The target is a flavin reductase domain-containing protein from Actinomycetota.

Target sequence: MAQSWEGFDGFAGLLDYPMFVVTAQGQDGPAGCLVGFTTQASIDPPRFLVGISKQNHTFAAAESATHLGVHLLARGDLELARWFGGQTGDEVDKFADCRWHPGPTGTPILDASPAWFVGAKLDRFDLGDHVGYLLNPVAGQAPDEPQPWVDLTDVADLKPGHDA

Starting binder sequence: MEQLVDEIVNQSIEAGKKKLENGVPFTLFFNDEDLGKIKVKAYLIPLDEDPDDEDYELQASIEVRGKEKDFESSDFEEMKEEIYEWFKEF

Predicted complex (target, then binder):
């Protein structure tokens, strides 16, 4: 039905960007997914924007939660990124097979992530096949040492946030 | 304020447990509506050889509004009280 813009697909294919695991505390427990549609949106006050696919299983938890967790993953933890980005069905509990804990506000935090923040949802934007959430960071952790992070090219065989 | 101090100490302990084998200080940040930006640089020292014993000392340097104060204790409720009293000075 809708025809993609072939020229823009070429432009989008040139991009590389950091990948994040976004987490939310849902009513039935923690949920999370690998996302790439993100950006810092303001320096002062600090704002961060994340896009979550409407077809992702995390979407329901992200819609109902007041806060979201946003995690970078070290490149050495690529398997964890693939775990959250995989197309597993609803019968797989991704949080049963990874270490996590309730972080600030009760938001699920992945133990393996050296860099994360919890953001309060300020606003919601219908972006098309994704919803954007504008976040106010309220707490987080950053490492003292530099390290390489998981980027889009590390997971190029997975589609962030909207695989059907 | 009491929830903020609880979060600072409890999250520092959790972060420290994840970093024990590295011995590296870690940094947390909080953005409080009243106090503004809070930076916590800390590390956790095990007081017992047995890693299953949860006997620790937390050492933390907390920066608020350009001022910095150090805290260390293995009595975490006492540490929360000390931090709370310092925060009241702002």
């Amino acid at each position: 039905m809708a025809q993609s813009w072939e020229g823009f697909d070429g432009f989008a294919g040139l991009l590389d960007y950091p990948m994040f695991v976004v987490t939310a505390q849902g009513q039935d427990g923690p949920a999370g997914c690998l996302v790439g549609f993100t950006t810092q949106a303001s320096i002062d006050p600090p704002r961060f924007l994340v896009g979550i696919s409407k077809q992702n299983h995390t979407f329901a938890a992200a819609e109902s939660a007041t806060h979201l967790g946003v995690h970078l993953l070290a490149r050495g933890d690529l398997e964890l990124a693939r775990w959250f980005g995989g197309q597993t069905g609803d019968e797989v509990d991704k949080f049963a097979d990874c270490r996590w804990h309730p972080g600030p506000t009760g938001t699920p935090i992945l133990d393996a992530s050296p860099a994360w923040f919890v953001g309060a949802k300020l606003d919601r934007f219908d972006l098309g096949d994704h919803v954007g959430y504008l976040l106010n960071p309220v707490a987080g952790q950053a490492p003292d040492e530099p390290q390489p992070w998981v980027d889009l090219t590390d997971v190029a065989d997975l589609k962030p946030g909207h695989d059907a | 304020m009491e929830q903020l101090v609880d979060e600072i100490v409890n999250q520092s302990i959790e972060a420290g447990k994840k970093k024990l084998e590295n011995g590296v200080p870690f940094t947390l940040f909080f953005n409080d509506e009243d106090l503004g930006k809070i930076k916590v640089k800390a590390y956790l020292i095990p007081l017992d050889e047995d890693p299953d014993d949860e006997d620790y000392e937390l050492q933390a340097s907390i920066e608020v509004r350009g001022k910095e104060k150090d805290f260390e204790s293995s009595d975490f409720e006492e540490m929360k009280e000390e931090i709370y009293e310092w925060f009241k000075e702002f």

Every structure and binding outcome here comes from prediction, not from measurement.

## Trial 1: Lys19

What does leucine in place of Lys19 do in the binder's first helix?

Result: Predicted affinity decreases relative to the starting design, which remains the baseline. The mutation trades a positive charge for a hydrophobic side chain, but neither version is placed reliably on the target, so contacts cannot explain the loss.

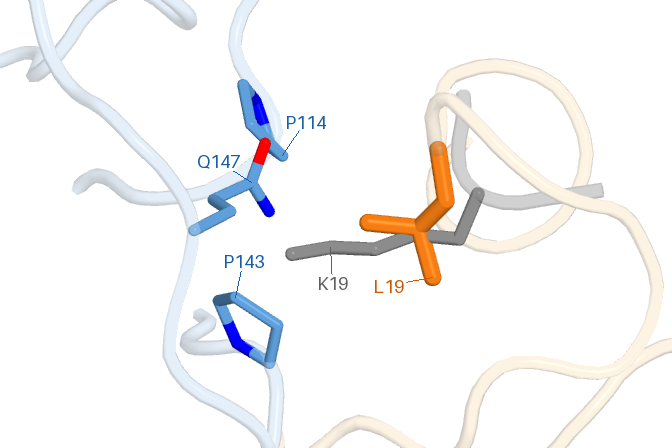
Leucine (orange) in place of Lys19 (gray), with target Pro114, Pro143 and Gln147 (blue) and the old binder overlaid on the new pose. Here and below, any dashes link polar atoms that lie close in one sampled model; a bond that most other predictions lack is treated as absent in the text.

## Trial 2: Gln11, Phe29 and Asn31

How does the binder fare with methionine in place of both Gln11 and Phe29, and glycine in place of Asn31?

Result: Computed binding goes down. The first helix loses an amide, while the first strand loses an aromatic ring and gains a flexible glycine. With the binding mode still uncertain, no single mutation can be blamed.

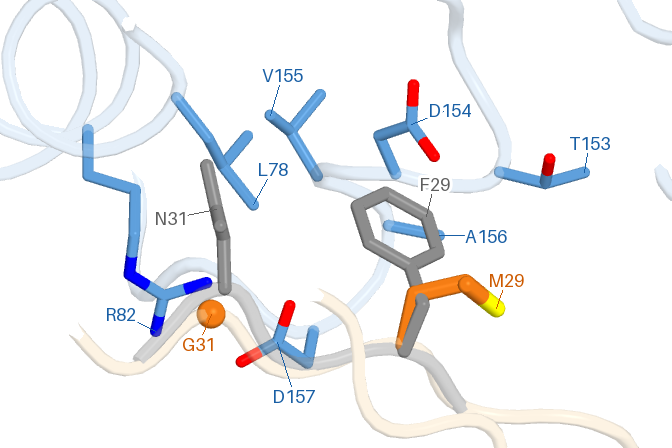
Methionine in place of Phe29 and glycine in place of Asn31, overlaid on the new pose near target Leu78, Arg82 and Thr153 to Asp157.

## Trial 3: Lys18, Pro25 and Phe29

What follows from giving the binder tyrosine in place of Lys18, histidine in place of Pro25 and leucine in place of Phe29?

Result: This variant is predicted to bind worse. The mutations span the first helix, a loop and the first strand, and there is no dependable interface from which to separate their effects.

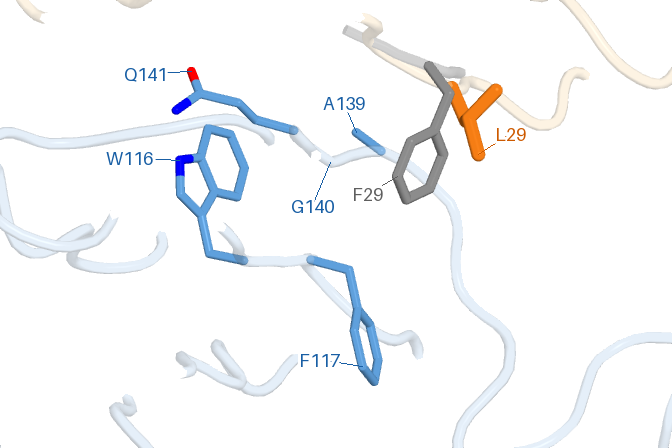
Leucine in place of Phe29, with target Trp116, Phe117 and Ala139 to Gln141.

## Trial 4: Gln11, Lys18 and Phe29

What if the binder carries asparagine in place of Gln11, tyrosine in place of Lys18 and glutamate in place of Phe29?

Result: Predicted affinity falls. Exchanging a hydrophobic ring for a charge on the strand could be costly, but the helix changes too, and the docking is too uncertain to tell.

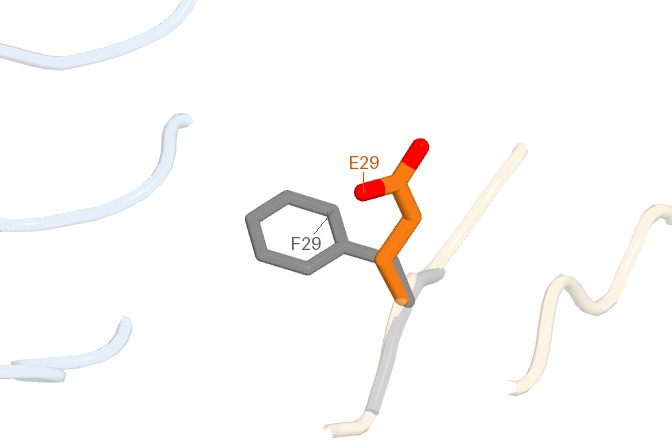
Glutamate in place of Phe29, overlaid on the new pose, with no target residue near enough to draw.

## Trial 5: Val24, Pro25 and Phe29

How does the binder respond to asparagine in place of both Val24 and Phe29, with tyrosine in place of Pro25?

Result: The combination is predicted to diminish binding. The loop gives up a rigid proline and two hydrophobic positions turn polar, though no trustworthy contacts link either change to the outcome.

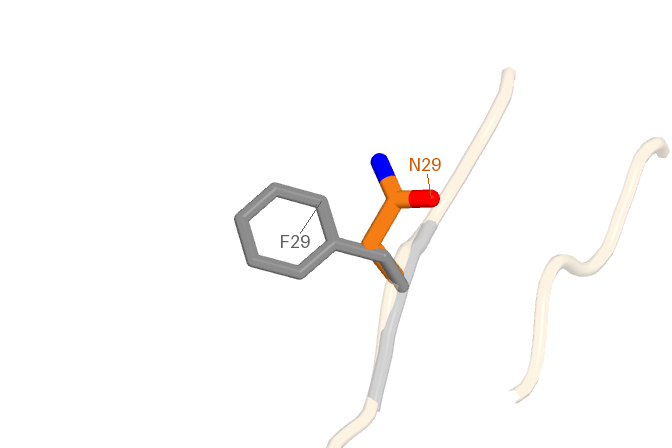
Asparagine in place of Phe29, overlaid on the new pose, with no target residue in drawing range.

## Trial 6: Thr27

What is the effect of methionine in place of Thr27, on the binder's first strand?

Result: Computed binding goes down. Threonine branches next to the backbone, which suits strands, so its removal may weaken this one. That inference rests on general chemistry, since the binder's placement stays unresolved.

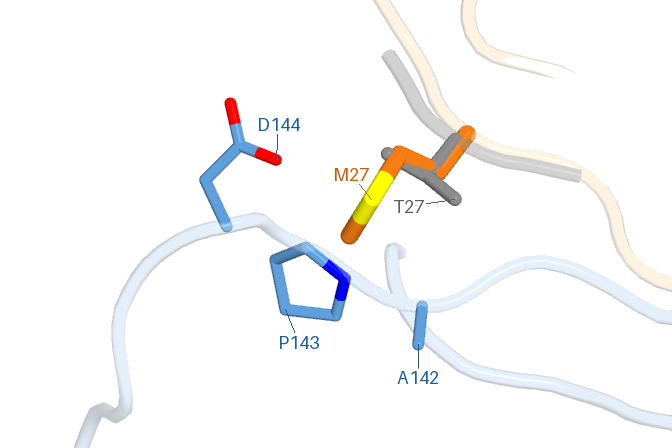
Methionine in place of Thr27, with target Ala142, Pro143 and Asp144.

## Trial 7: Leu28

What happens one binder residue along, with aspartate in place of Leu28?

Result: Predicted affinity decreases. Aspartate is charged and a poor strand former, either of which might matter, but neither complex is modelled firmly enough to say.

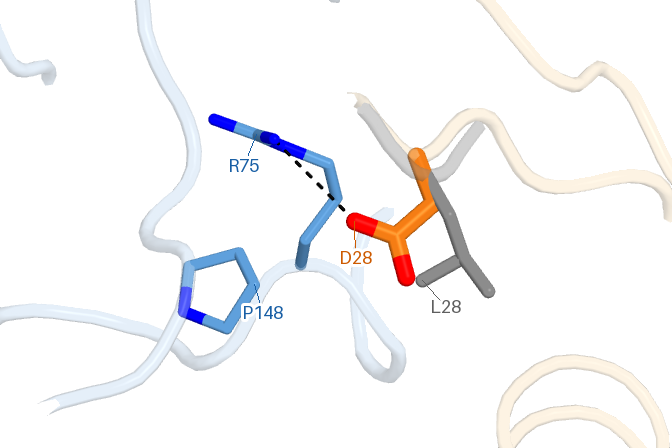
Aspartate in place of Leu28, overlaid on the new pose near target Arg75 and Pro148.

## Trial 8: Asn31

How does phenylalanine in place of Asn31 affect the binder?

Result: It is predicted to bind worse. A large hydrophobic ring replaces a small amide on the first strand without settling the binder on the target, and the cause of the decline is unclear.

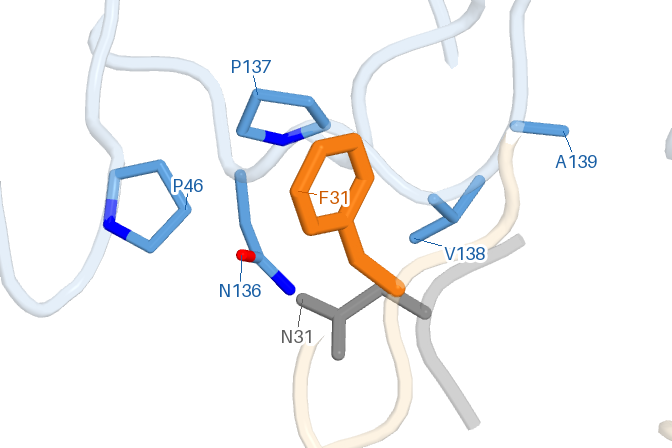
Phenylalanine in place of Asn31, with target Pro46 and Asn136 to Ala139.

## Trial 9: Lys18, Phe29 and Glu63

What comes of tyrosine in place of Lys18, serine in place of Phe29 and arginine in place of Glu63 in the binder?

Result: Predicted affinity falls, so the starting design is still the baseline. The set adds a ring to the helix, removes one from the first strand and reverses a charge on the third. No reliable contacts show which matters.

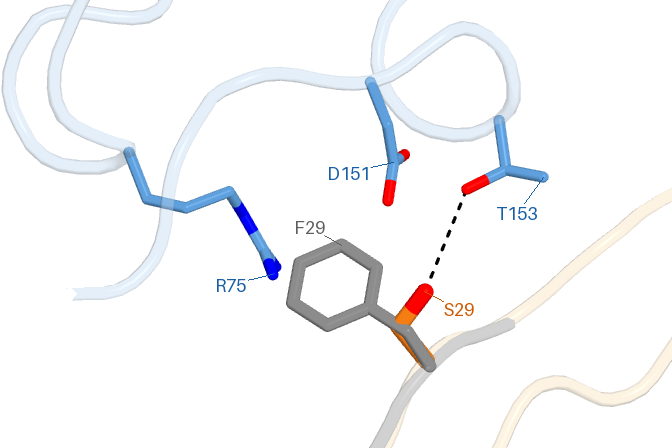
Serine in place of Phe29, overlaid on the new pose near target Arg75, Asp151 and Thr153.

## Trial 10: Glu7, Glu14 and Phe26

What if the binder has aspartate in place of Glu7, histidine in place of Glu14 and valine in place of Phe26?

Result: Predicted affinity rises sharply, and all three mutations enter the baseline. The binder now takes up a well-defined position. On its first helix, Asp7 rests against target Pro104 and His14 against target His101. On its first strand, Val26 lies along target Gln141, Ala142 and Pro143.

That strand pairs with a target strand through backbone hydrogen bonds, from binder Thr27 to target Ala142 and from binder Phe29 to target Gly140. The smaller valine may permit a close approach that phenylalanine hindered, and histidine offers a ring to meet the target's own. Because the mutations arrive together, none can take the credit alone.

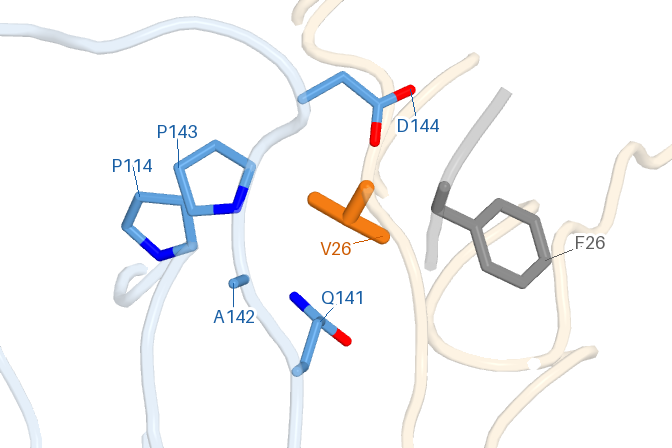
Valine in place of Phe26, with target Pro114 and Gln141 to Asp144.

## Trial 11: Thr27, Leu28 and Phe29

What do asparagine in place of Thr27, tyrosine in place of Leu28 and arginine in place of Phe29 do on the binder's first strand?

Result: Computed binding goes down steeply, and the binder loses its defined position. In the baseline, Thr27 hydrogen bonds to target Asp144, Leu28 leans on target Gln141, and Phe29 covers target Phe117 and Ala139 to Gln141. Replacing these side chains together probably disrupts both the packing and the backbone pairing it supports.

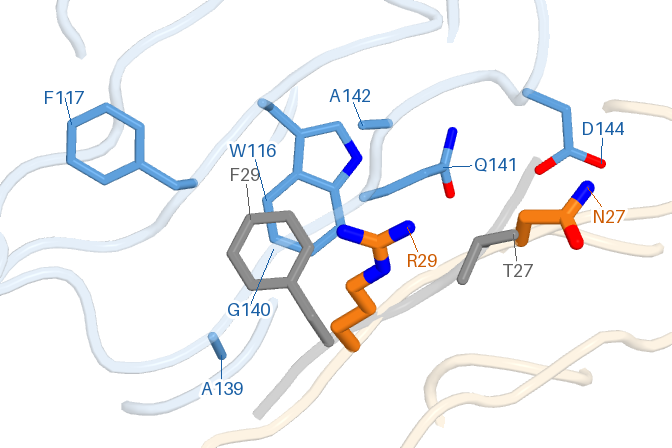
Arginine in place of Phe29 and asparagine in place of Thr27, with target Trp116, Phe117, Ala139 to Ala142 and Asp144.

## Trial 12: Tyr43

What is the effect of aspartate in place of Tyr43, on the binder's second strand?

Result: Predicted affinity increases, and Asp43 joins the baseline. Neither the tyrosine nor the aspartate makes lasting contact with the target, so the interface does not explain the gain. An indirect effect on the binder's fold or charge is possible.

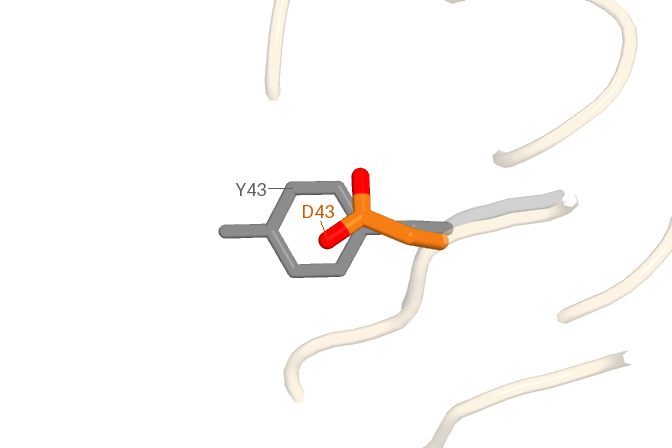
Aspartate in place of Tyr43, with no target residue close enough to show.

## Trial 13: Val26

How does the binder fare with isoleucine in place of Val26?

Result: Predicted affinity is essentially unchanged, and the baseline keeps valine. Isoleucine still meets target Gln141 and Pro143 but no longer Ala142. Elsewhere, binder Lys18 settles against target Ala112 and hydrogen bonds to its backbone, while binder Val24 reaches target Glu145. These shifts bring no net benefit.

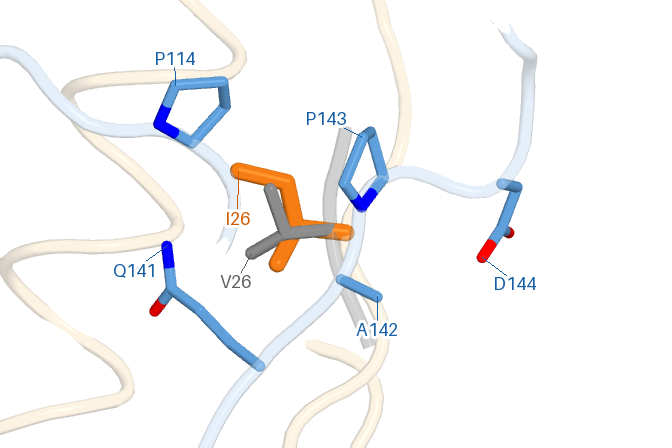
Isoleucine in place of Val26, with target Pro114 and Gln141 to Asp144.

## Trial 14: Val26

What happens to the binder with glycine in place of Val26?

Result: Computed binding holds about level, so valine again stays. Glycine, lacking a side chain, only grazes target Gln141 to Asp144. Since glycine, valine and isoleucine perform alike, side-chain packing here seems to contribute little. Avoiding something as bulky as the original phenylalanine may matter more.

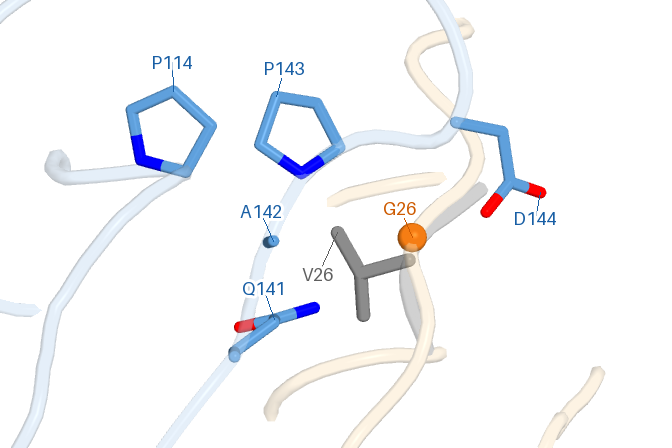
Glycine in place of Val26, with target Pro114 and Gln141 to Asp144.

## Trial 15: Phe29

What does valine in place of Phe29 do to the binder?

Result: Predicted affinity falls sharply. The backbone hydrogen bond to target Gly140 survives, but the ring's packing against target Phe117, Ala139, Gly140 and Gln141 disappears. Binder Leu28 gains contact with target Trp116, and binder Asn31 bonds to the backbone of target Pro137, without making up the loss. Valine is hydrophobic and suits strands, so the likely problem is that it is too short to cover this surface.

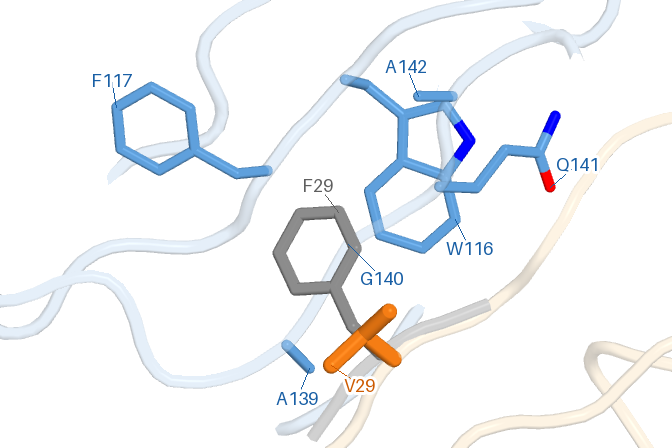
Valine in place of Phe29, with target Trp116, Phe117 and Ala139 to Ala142.

## Trial 16: Lys18

What follows from tyrosine in place of Lys18 alone, in the binder's first helix?

Result: The mutation is predicted to boost binding and is carried into the baseline. Lysine only brushes target Asp111 and Ala112, whereas tyrosine sits against Ala112 and Pro114, nonpolar residues that plausibly suit a flat ring. Binder His14 also gains a hydrogen bond to target His101, and binder Val26 reaches target Pro114. Meanwhile, packing is lost between binder Pro25 and target Asp144, and between binder Phe29 and target Phe117 and Gln141.

The same tyrosine appears in trials 3, 4 and 9, always in a poorly placed binder that also loses Phe29. A useful mutation can be hidden by its context.

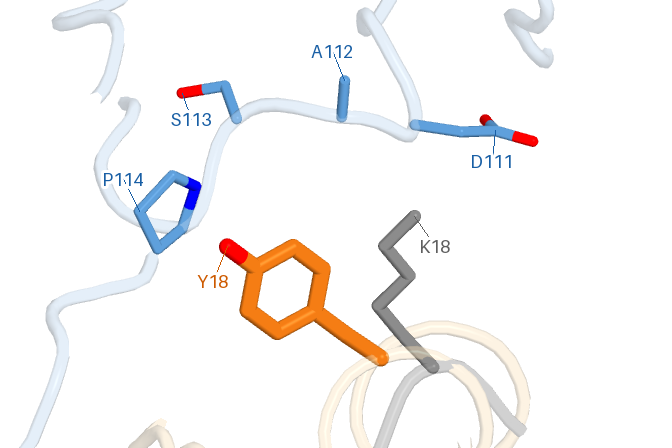
Tyrosine in place of Lys18, with target Asp111 to Pro114.

## Trial 17: Tyr18

How does the binder respond to tryptophan in place of Tyr18?

Result: It is predicted to bind worse, and tyrosine stays. Tryptophan keeps the contact with target Pro114 but exchanges packing against target Ala112 for a hydrogen bond to its backbone. Binder Pro25 also regains its packing against target Asp144. The larger ring apparently fits this patch less well, despite the new bond.

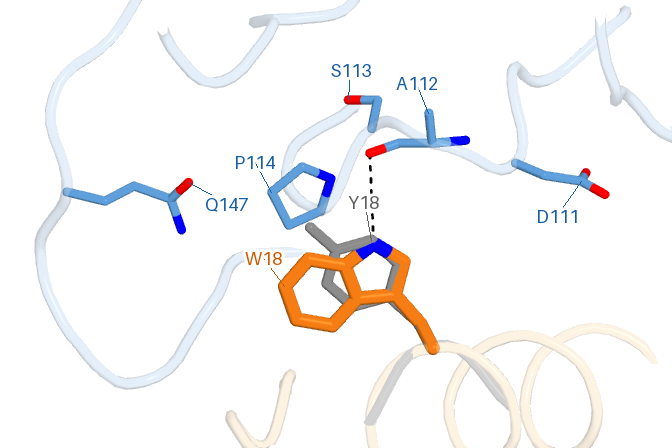
Tryptophan in place of Tyr18, with target Asp111 to Pro114 and Gln147.

## Trial 18: His14, Val24 and Val26

What if the binder carries leucine in place of His14, glutamate in place of Val24 and asparagine in place of Val26?

Result: Predicted affinity decreases greatly, and the baseline stands. Leu14 still touches target His101 but cannot hydrogen bond to it. In the loop, Glu24 bonds to target Gln147, which valine only skims. Asn26 keeps target Gln141 but loses Pro114, Ala142 and Pro143. Binder Tyr18 also slips off target Ala112, while binder Pro25 gains packing against target Asp144.

Since glycine is tolerated at position 26, lost packing there is unlikely to be the whole cause. The missing histidine bond or new polar groups beside a nonpolar surface may contribute, but this trial cannot separate them.

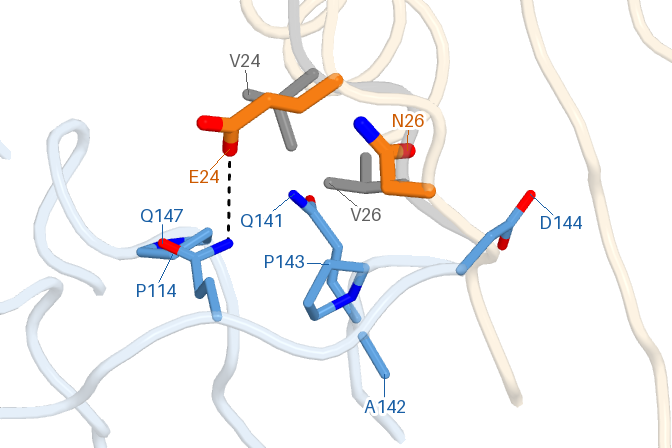
Asparagine in place of Val26 and glutamate in place of Val24, with target Pro114, Gln141 to Asp144 and Gln147.

## What this target wants

The best design overall comes from trial 16 and is predicted to bind far better than the start, with a confidently modelled interface. It carries forward Asp7, His14, Tyr18, Val26 and Asp43.

Final binder sequence: MEQLVDDIVNQSIHAGKYKLENGVPVTLFFNDEDLGKIKVKADLIPLDEDPDDEDYELQASIEVRGKEKDFESSDFEEMKEEIYEWFKEF

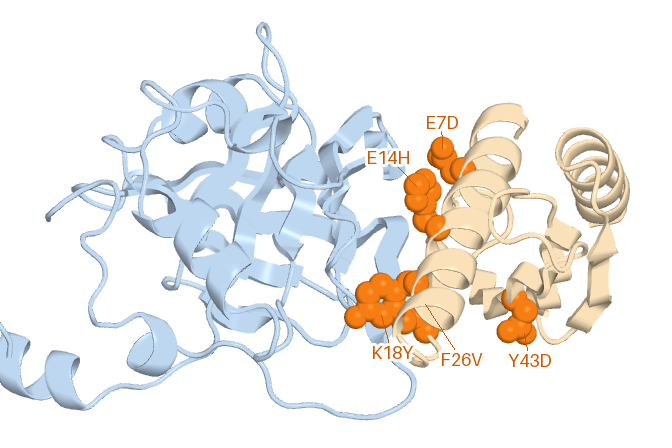
The whole final complex, with the target pale blue, the binder pale orange and side chains that differ from the start as orange spheres.

The predictions favor a binder strand that runs along target Val138 to Asp144. Binder Pro25, Thr27, Phe29 and Asn31 form backbone hydrogen bonds with target Asp144, Ala142, Gly140 and Val138, respectively. Hydrophobic binder side chains flank this pairing: Leu28 against target Trp116 and Gln141, Phe29 over Ala139 and Gly140, and Phe30 against Ala139.

The binder's first helix supplies a second surface. Asp7 meets target Pro104, Gln11 lies against target Pro104 and Trp116, both Gln11 and His14 hydrogen bond to target His101, and Tyr18 covers target Ala112 and Pro114. Salt bridges join binder Glu21 to target Arg99 and binder Lys41 to target Asp144, though no trial tests them.

In the binder, the predictions most clearly favor phenylalanine at 29, tyrosine at 18 and, for unexplained reasons, aspartate at 43. Position 26 accepts glycine, valine or isoleucine, while support for aspartate at 7 and a hydrogen-bonding histidine at 14 comes only from combined mutations. The predictions argue against shrinking the side chain at 29, enlarging the ring at 18, or crowding the pairing strand with new polar and charged residues.